# Substitutions in a minibinder against 2-amino-4-ketopentanoate thiolase

The target is the beta subunit of 2-amino-4-ketopentanoate thiolase from Eubacteriales.

Target sequence: MDRYVLVKQGEVFYITELLAQLEGIERGPAGNTSLTAAFSLAQELDEDKIIVVQETEYTGAGKHINPQLTFARENEIEIKFGNPKDEIAGENLILPQSPELLKCVDVDMNKIRKSYIKNCVLNNKIDDVNNLSNEDIEFLMKETKSSREFVIEVLDNLK

Starting binder sequence: GPPRIIVIRDDGTVIIFVEGRIYVFRSDDPNYIVINLRLPRFTLTVIVEREGDVLRVYIYIRPN

Modelled complex:
Amino acid sequence: MDRYVLVKQGEVFYITELLAQLEGIERGPAGNTSLTAAFSLAQELDEDKIIVVQETEYTGAGKHINPQLTFARENEIEIKFGNPKDEIAGENLILPQSPELLKCVDVDMNKIRKSYIKNCVLNNKIDDVNNLSNEDIEFLMKETKSSREFVIEVLDNLK
Amino acid sequence: GPPRIIVIRDDGTVIIFVEGRIYVFRSDDPNYIVINLRLPRFTLTVIVEREGDVLRVYIYIRPN
């Protein structure tokens, strides 16, 4: 799979409330993020396409959006209705009023690749950044699906 | 039109969004689940198989 998308907080809140209203299904923040992404992806697909979502954890019992909205207000986060694509982190939370406002926001894959390489260095999965073996470079190339030149450039910027 | 989404959880729960409705299935065996969902115009069959770390999902649609 070759795509990462951002899911806005207002979108997750919308899907969480939708599930609670339609089925009385127990809500959990982690499980609703994947489902929110699936609803956003469905806006881009033909109607006959089927999306399969694998959820590895679900801890929805007793959790509500209201305490989270109260916490946002206490930290000077503006809560309004509109298009979640316009959310500004740390400033507002925008709740959609309809499902067609859920849109995929693609992530720059190179930012993900750089983050992975940095974490491998910080977690000592790479023993010596200053004397890299060919095996270490090939490992990072395989894990990030990127070129040798990209891996070396990222590692050089960490020195 | 309404989205077609199948959610597969680790606890053997399967949630199906289809034709604007939500269907919830729970299985005693989380490693092998067979769902036959009869809708007005077609029948949707979903088979979920877990073997170790591998999850296999088979989806069949047949007209009624």
């Amino acid at each position: 799979m070759d795509r990462y998308v951002l899911v806005k907080q207002g979108e997750v809140f919308y899907i969480t409330e939708l599930l609670a209203q339609l089925e009385g299904i127990e809500r959990g923040p982690a499980g609703n993020t994947s489902l929110t992404a699936a609803f956003s992806l469905a806006q881009e697909l033909d109607e006959d396409k089927i999306i399969v979502v694998q959820e590895t954890e679900y801890t929805g019992a007793g959790k509500h959006i209201n305490p989270q909205l109260t916490f946002a207000r206490e930290n000077e986060i503006e809560i309004k209705f509109g298009n979640p694509k316009d959310e500004i982190a740390g400033e507002n939370l925008i709740l959609p009023q309809s499902p067609e406002l859920l849109k995929c926001v693609d992530v720059d894959m190179n930012k993900i690749r750089k983050s992975y390489i940095k974490n491998c260095v910080l977690n000592n999965k790479i023993d010596d950044v200053n004397n890299l073996s060919n095996e270490d470079i090939e490992f990072l190339m395989k894990e990030t699906k990127s070129s040798r030149e990209f891996v070396i450039e990222v590692l050089d910027n960490l020195k | 039109g309404p989205p077609r989404i199948i959610v597969i959880r680790d606890d053997g729960t399967v949630i199906i969004f289809v034709e604007g409705r939500i269907y919830v299935f729970r299985s005693d065996d989380p490693n092998y689940i067979v769902i036959n969902l009869r809708l007005p115009r077609f029948t949707l069959t979903v088979i979920v198989e877990r073997e170790g770390d591998v999850l296999r999902v088979y989806i069949y649609i047949r007209p009624n």

All structures and binding effects described here are computed, not measured.

## The paired strands and the binder's N-terminus

Trial 1. What happens when the starting binder, the first baseline, takes arginine in place of Ile6, glutamate in place of Phe17 and valine in place of Ile22?

Prediction: The variant ranks far lower, and no reliable complex emerges. In the baseline, binder Ile6 pairs its backbone with target Ile51 and Val53 while its side chain rests on Ile50. Binder Phe17 covers target Leu19, Leu35 and Phe39, and binder Ile22 meets target Leu22 and Glu23. Putting charges against nonpolar surfaces is the likely problem, though no substitution is tested alone.

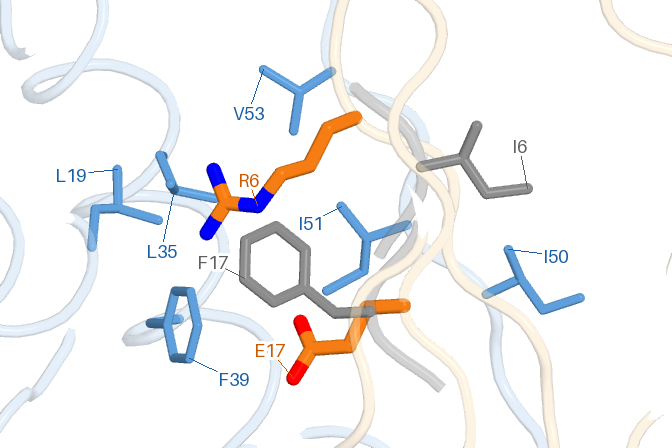
Arginine in place of Ile6 and glutamate in place of Phe17 are overlaid on the baseline pose near target Phe39 and Ile50, with old side chains gray, new ones orange and target residues blue. Each close-up shows one of several predicted models, with close polar atoms joined by dashes; some don't hold up in repeat predictions, and the text doesn't count them.

Trial 2. How does the binder fare with alanine in place of Gly1, threonine in place of Pro3 and valine in place of Ile59?

Prediction: The set is predicted to be tolerated, ranking about level, and the baseline stays. Binder position 3 trades target Phe39 for Ala42, Lys49 and Ile51, and hydrogen-bonds to the backbone of Ala42 and Asp46. Position 1 loses its hydrogen bond to target Glu47, while Val59 still reaches target Ile50. Gains and losses may cancel.

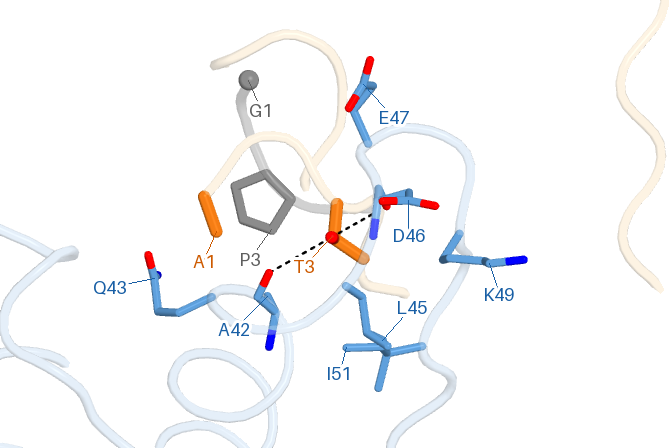
Threonine in place of Pro3 and alanine in place of Gly1 appear near target Ala42, Asp46 and Glu47.

Trial 3. What follows from valine in place of Arg4 and glutamine in place of Ile59?

Prediction: The pair is strongly disfavored by the calculation, which cannot place the binder with confidence. Both original residues lie against target Ile50. A shorter side chain and a more polar one may leave that isoleucine poorly covered.

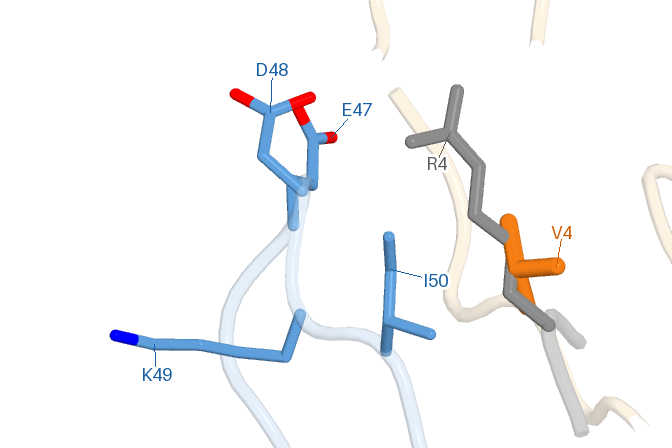
Valine in place of Arg4 is shown with target Glu47, Lys49 and Ile50.

Trial 4. What is the effect of alanine in place of Pro3 and asparagine in place of Ile22?

Prediction: Predicted affinity is higher, and this becomes the baseline. Where proline touched target Phe39, alanine nestles among target Ala42, Leu45, Lys49 and Ile51 and forms a backbone hydrogen bond with Ala42. Unlike proline, alanine has a backbone NH to donate, which may help. Binder Asn22 keeps target Leu22 but leaves Glu23, and its share of the gain is unknown.

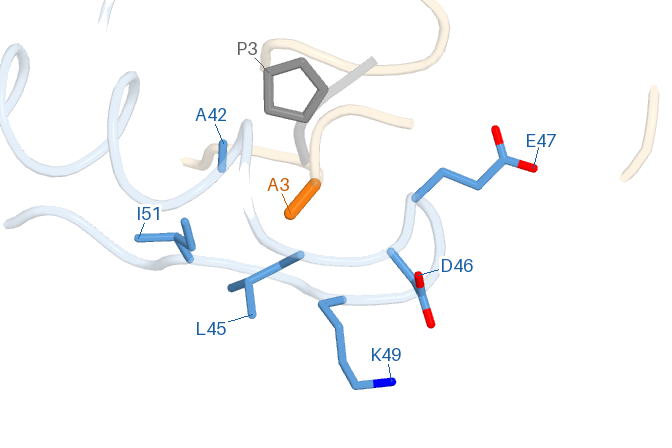
Alanine in place of Pro3 is shown near target Ala42, Leu45 and Ile51, with the old binder overlaid on the new pose.

Trial 5. How does the design respond to glutamate in place of Ile5 and valine in place of Ile59?

Prediction: These substitutions are predicted to be very damaging, leaving no dependable binding pose. Binder Ile5 sits on a nonpolar helical patch of target Ala38, Phe39 and Ala42. Since Val59 was part of a tolerated set in trial 2, burying a carboxylate at position 5 is the likelier cause.

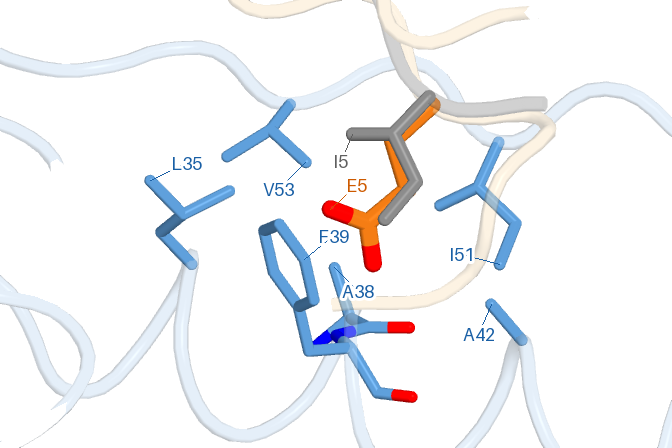
Glutamate in place of Ile5 is overlaid on the baseline pose beside target Ala38, Phe39 and Ala42.

Trial 6. What comes of arginine in place of Pro2 and leucine in place of Ile15?

Prediction: The pair is expected to enhance affinity and joins the baseline. Binder position 2 goes from touching target Ala42 to sharing a backbone hydrogen bond with it, so removing proline may matter more than adding charge. Leu15 meets target Glu23 as isoleucine did, and binder Val24 now reaches target Leu22. Either substitution could contribute.

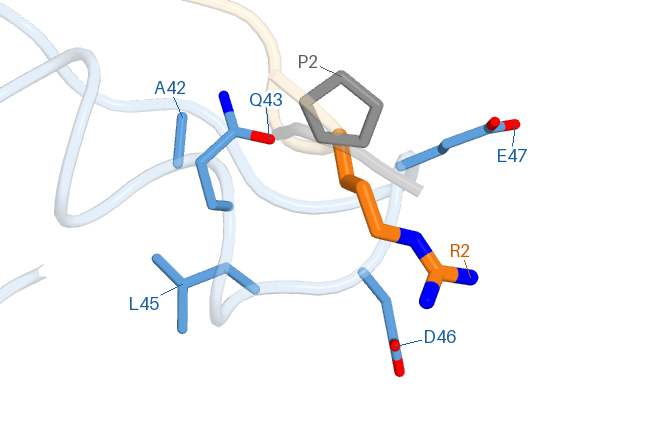
Arginine in place of Pro2 appears beside target Ala42, Gln43 and Asp46.

Trial 7. Where does a variant rank with proline in place of Arg2, arginine in place of Ala3 and isoleucine in place of Leu15?

Prediction: It ranks lower. Binder positions 2 and 3 both lose their backbone hydrogen bonds to the target. Arg3 lies against target Phe39, Ala42 and Pro99, away from Leu45, Lys49 and Ile51, suggesting that it is too long for alanine's niche. Ile15 retains target Glu23, but undoing trial 6 could itself explain the drop.

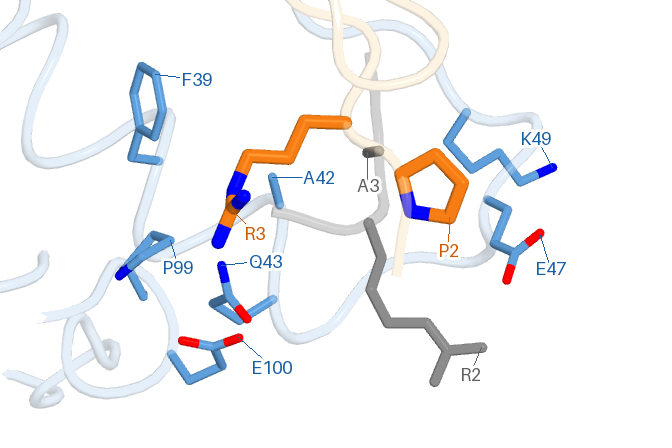
Arginine in place of Ala3 and proline in place of Arg2 are shown with target Phe39, Ala42, Glu47 and Pro99.

Trial 8. What about valine in place of Ala3 and tyrosine in place of Phe17?

Prediction: Predicted affinity is much lower. Val3 still touches target Ala42, Leu45 and Ile51, but the backbone hydrogen bonds of binder positions 2 and 3 vanish, perhaps because a branched side chain holds the loop away. Tyr17 keeps target Leu22 and Phe39 but loses Leu35, and its hydroxyl may suit this nonpolar patch poorly.

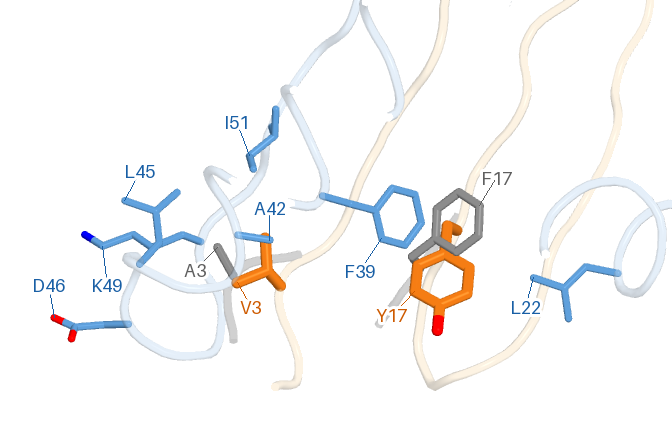
Valine in place of Ala3 and tyrosine in place of Phe17 appear with target Leu22, Phe39, Ala42 and Leu45.

## Around target Glu55 and the neighboring helices

Trial 9. What results from phenylalanine in place of Arg9, valine in place of Asp10 and alanine in place of Val57?

Prediction: The design ranks far lower, with no trustworthy bound structure. Binder Arg9 forms salt bridges with target Glu23 and Glu55, which phenylalanine cannot replace. That loss is a plausible cause, although binder Asp10 also engages target Glu55 and Thr56, and binder Val57 grazes target Val52.

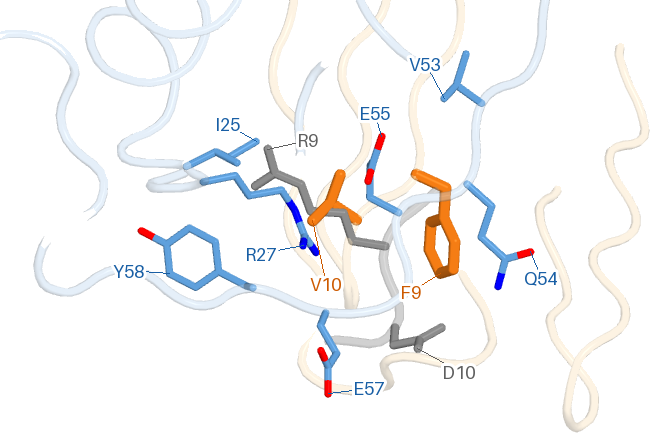
Phenylalanine in place of Arg9 and valine in place of Asp10 are shown near target Arg27 and Glu55.

Trial 10. How does the calculation treat tyrosine in place of Val7, asparagine in place of Asp10 and isoleucine in place of Arg26?

Prediction: The combination is predicted to be advantageous and becomes the baseline. Tyr7 keeps valine's contacts with target Val53 and Glu55 and extends to Leu19 and Leu35, apparently filling space between strand and helices. Asn10 hydrogen-bonds through its backbone to target Glu55 without bringing a negative charge. Binder position 26 gives up a salt bridge to target Glu23, while binder Asp11 gains one to target Arg27. The credit belongs to the set.

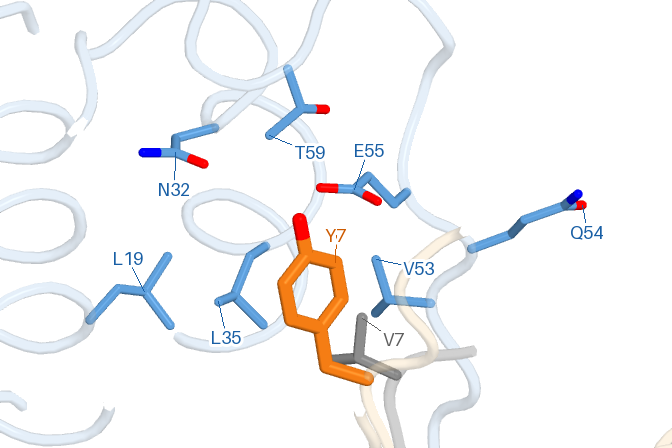
Tyrosine in place of Val7 appears among target Leu19, Leu35, Val53 and Glu55.

Trial 11. What happens with aspartate in place of Asn10 and arginine in place of the binder's Asp53?

Prediction: The pair is expected to reduce affinity. Asp10 keeps the backbone hydrogen bond but sets its negative charge close to target Glu55, and binder Tyr7 loses target Leu19. Binder position 53 makes no lasting contact in either form, so repulsion at position 10 is the more direct explanation.

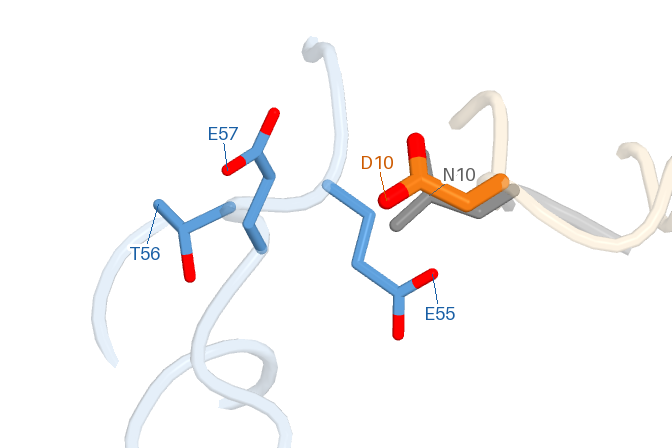
Aspartate in place of Asn10 is shown beside target Glu55, Thr56 and Glu57.

Trial 12. What is the outcome of methionine in place of Phe17 and glutamate in place of Ile61?

Prediction: This variant is heavily disfavored by the calculation. Binder Phe17 spans target Leu22 and Phe39, whereas methionine reaches only Phe39. Glu61 loses isoleucine's faint contact with target Ile50. Thinner coverage of the helices may be responsible, but the new charge could also disturb the binder's own sheet.

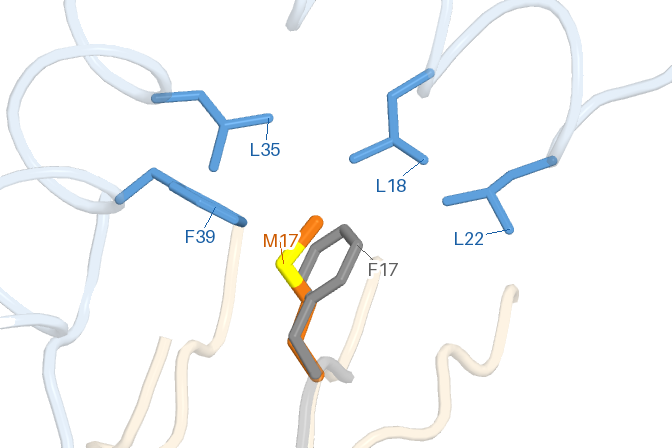
Methionine in place of Phe17 appears with target Leu22, Leu35 and Phe39.

## Across the target's strand and helical face

Trial 13. How does the binder fare with phenylalanine in place of Ile6, valine in place of Leu55 and arginine in place of Val57?

Prediction: The set is predicted to be severely damaging, and the binder's placement becomes uncertain. The original residues touch target Ile50, Gln54 and Val52, respectively, along one face of the strand. A bulky ring and a long, charged side chain may not fit this largely nonpolar layer.

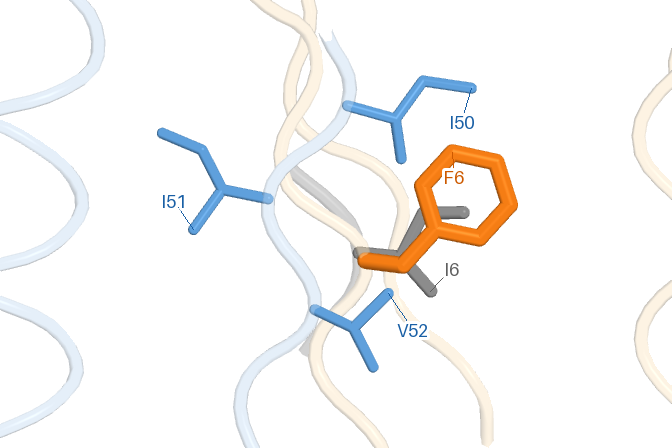
Phenylalanine in place of Ile6 is shown with target Ile50, Ile51 and Val52.

Trial 14. What follows from valine in place of Tyr7, aspartate in place of Asn10 and isoleucine in place of Leu15?

Prediction: Predicted affinity is far lower. Val7 keeps target Leu35 and Glu55 but loses Leu19 and Val53, and Asp10 returns an acid to the vicinity of target Glu55. Binder Leu15 rests on target Leu22 and Glu23, whereas isoleucine only brushes Leu19 and Glu23. Looser packing against the helices probably contributes.

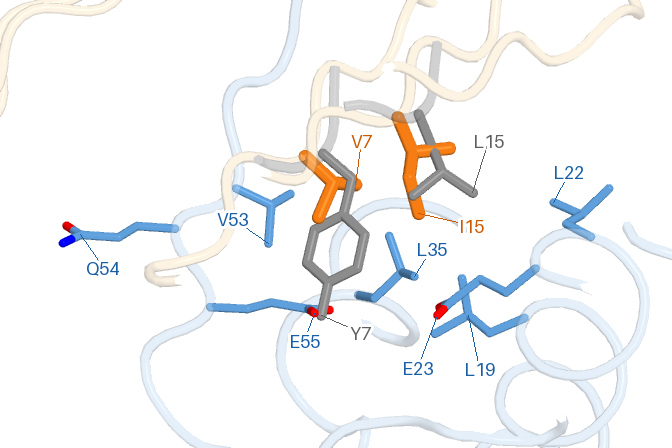
Valine in place of Tyr7 and isoleucine in place of Leu15 appear near target Leu19, Leu22, Glu23 and Val53.

Trial 15. What is the effect of methionine in place of Ala3 and valine in place of Arg4?

Prediction: The variant ranks much lower, and the binder shifts on the target. Met3 leaves target Leu45, Lys49 and Ile51 for Ala38 and Phe39, keeping Ala42. Where Arg4 paired with target Lys49 and Ile51, Val4 pairs with Ile51 and Val53, and binder Ile5 loses its helical patch. The strand appears to slip out of register, possibly because methionine cannot fit where alanine does.

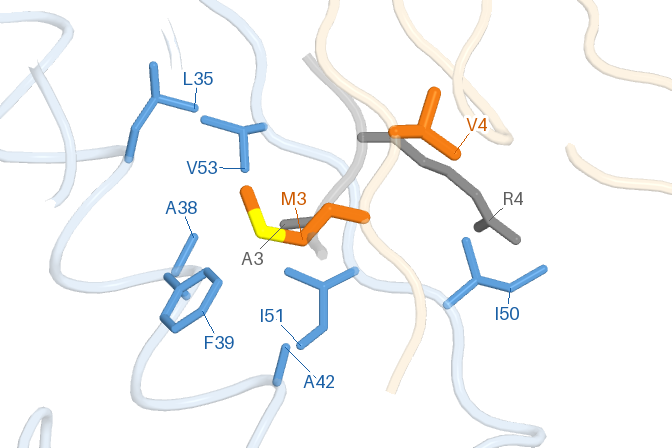
Methionine in place of Ala3 and valine in place of Arg4 are shown near target Phe39, Ile51 and Val53, with the old binder overlaid on the new pose.

Trial 16. What comes of alanine in place of Arg9 and proline in place of Phe17?

Prediction: The pair is expected to reduce affinity sharply, and no convincing complex is found. Alanine cannot form arginine's salt bridges to target Glu23 and Glu55. Proline removes the aromatic ring covering target Leu22 and Phe39 and may also distort the binder's second strand.

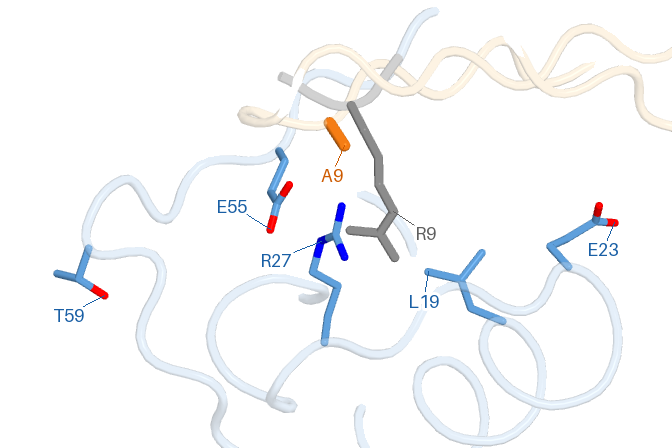
Alanine in place of Arg9 appears with target Glu23, Arg27 and Glu55.

Trial 17. Where does the design rank with isoleucine in place of Leu15 and tryptophan in place of Phe17?

Prediction: It ranks far lower. Tryptophan adds target Leu19 and Leu35 to Leu22 and Phe39, so its own contacts do not explain the fall. However, Ile15 only skims the target, binder Val24 loses target Leu22, and binder Arg9 sits less snugly against target Glu23. The larger ring may displace its neighbors, or Ile15 may be responsible, since the same losses accompany it in trial 14.

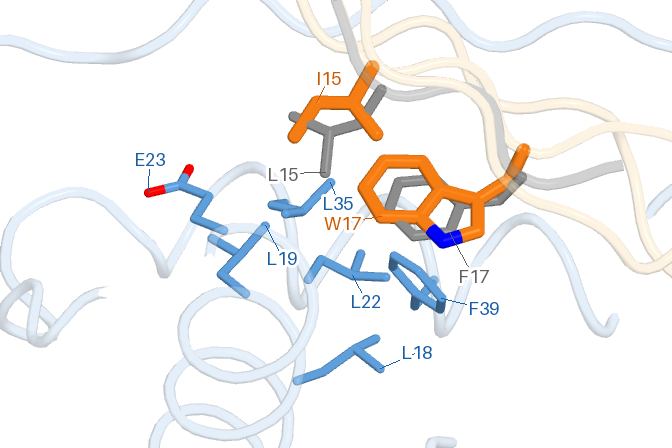
Tryptophan in place of Phe17 and isoleucine in place of Leu15 are shown with target Leu19, Leu22, Leu35 and Phe39.

Trial 18. What happens with methionine in place of Gly1, tyrosine in place of Asn10 and methionine in place of Ile59?

Prediction: The set is disfavored by the calculation. Met1 settles against target Phe39, Ala42 and Gln43, where glycine made little contact, and Met59 reaches target Val52 as well as Ile50. Tyr10 keeps the backbone hydrogen bond to target Glu55 but no longer lies against that residue. With contacts mostly gained, the reason for the drop is unclear.

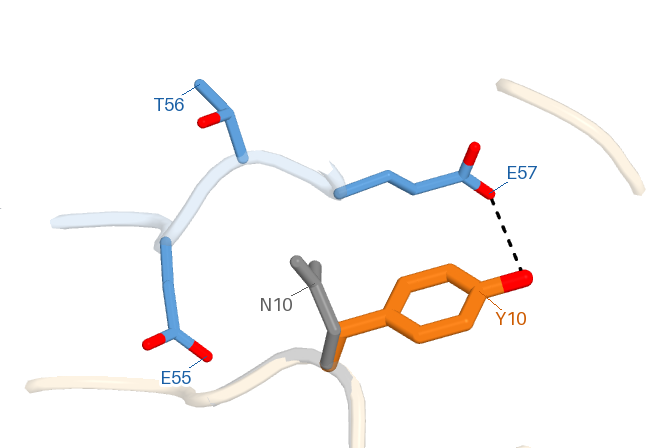
Tyrosine in place of Asn10 appears beside target Glu55, Thr56 and Glu57.

## The whole interface

The best design is the baseline from trial 10, which also carries the substitutions of trials 4 and 6. With Arg2, Ala3, Tyr7, Asn10, Leu15, Asn22 and Ile26, it ranks far higher than the start, and its interface is predicted with confidence.

Final binder sequence: GRARIIYIRNDGTVLIFVEGRNYVFISDDPNYIVINLRLPRFTLTVIVEREGDVLRVYIYIRPN

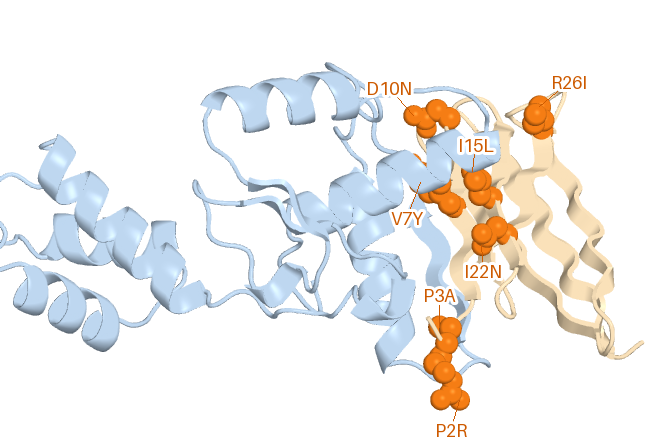
The final complex shows the target in pale blue and the binder in pale orange, with side chains that differ from the start as orange spheres.

The predictions favor a binder that extends the target's sheet, pairing the backbone of positions 4, 6 and 8 with target Lys49 through Glu55. Leading into that strand, they favor a residue other than proline at position 2 and a small alanine at position 3, both hydrogen-bonded to target Ala42. Binder Arg4, Ile6, Leu55, Val57 and Ile59 cover the strand face formed by target Ile50, Val52 and Gln54.

Toward the target's helices, the favored binder side chains are largely nonpolar and particular in shape: isoleucine at 5, tyrosine at 7, leucine at 15 and phenylalanine at 17. Near target Glu23 and Glu55, the calculation prefers a positive arginine at 9 and a neutral asparagine at 10.

The predictions argue against charges at binder positions 5, 6, 17 and 57, bulk at 3, valine at 4, an acid at 10, and replacing Arg9 or Phe17. Because every trial combines substitutions, each preference is an inference, and added contacts alone do not ensure higher predicted affinity.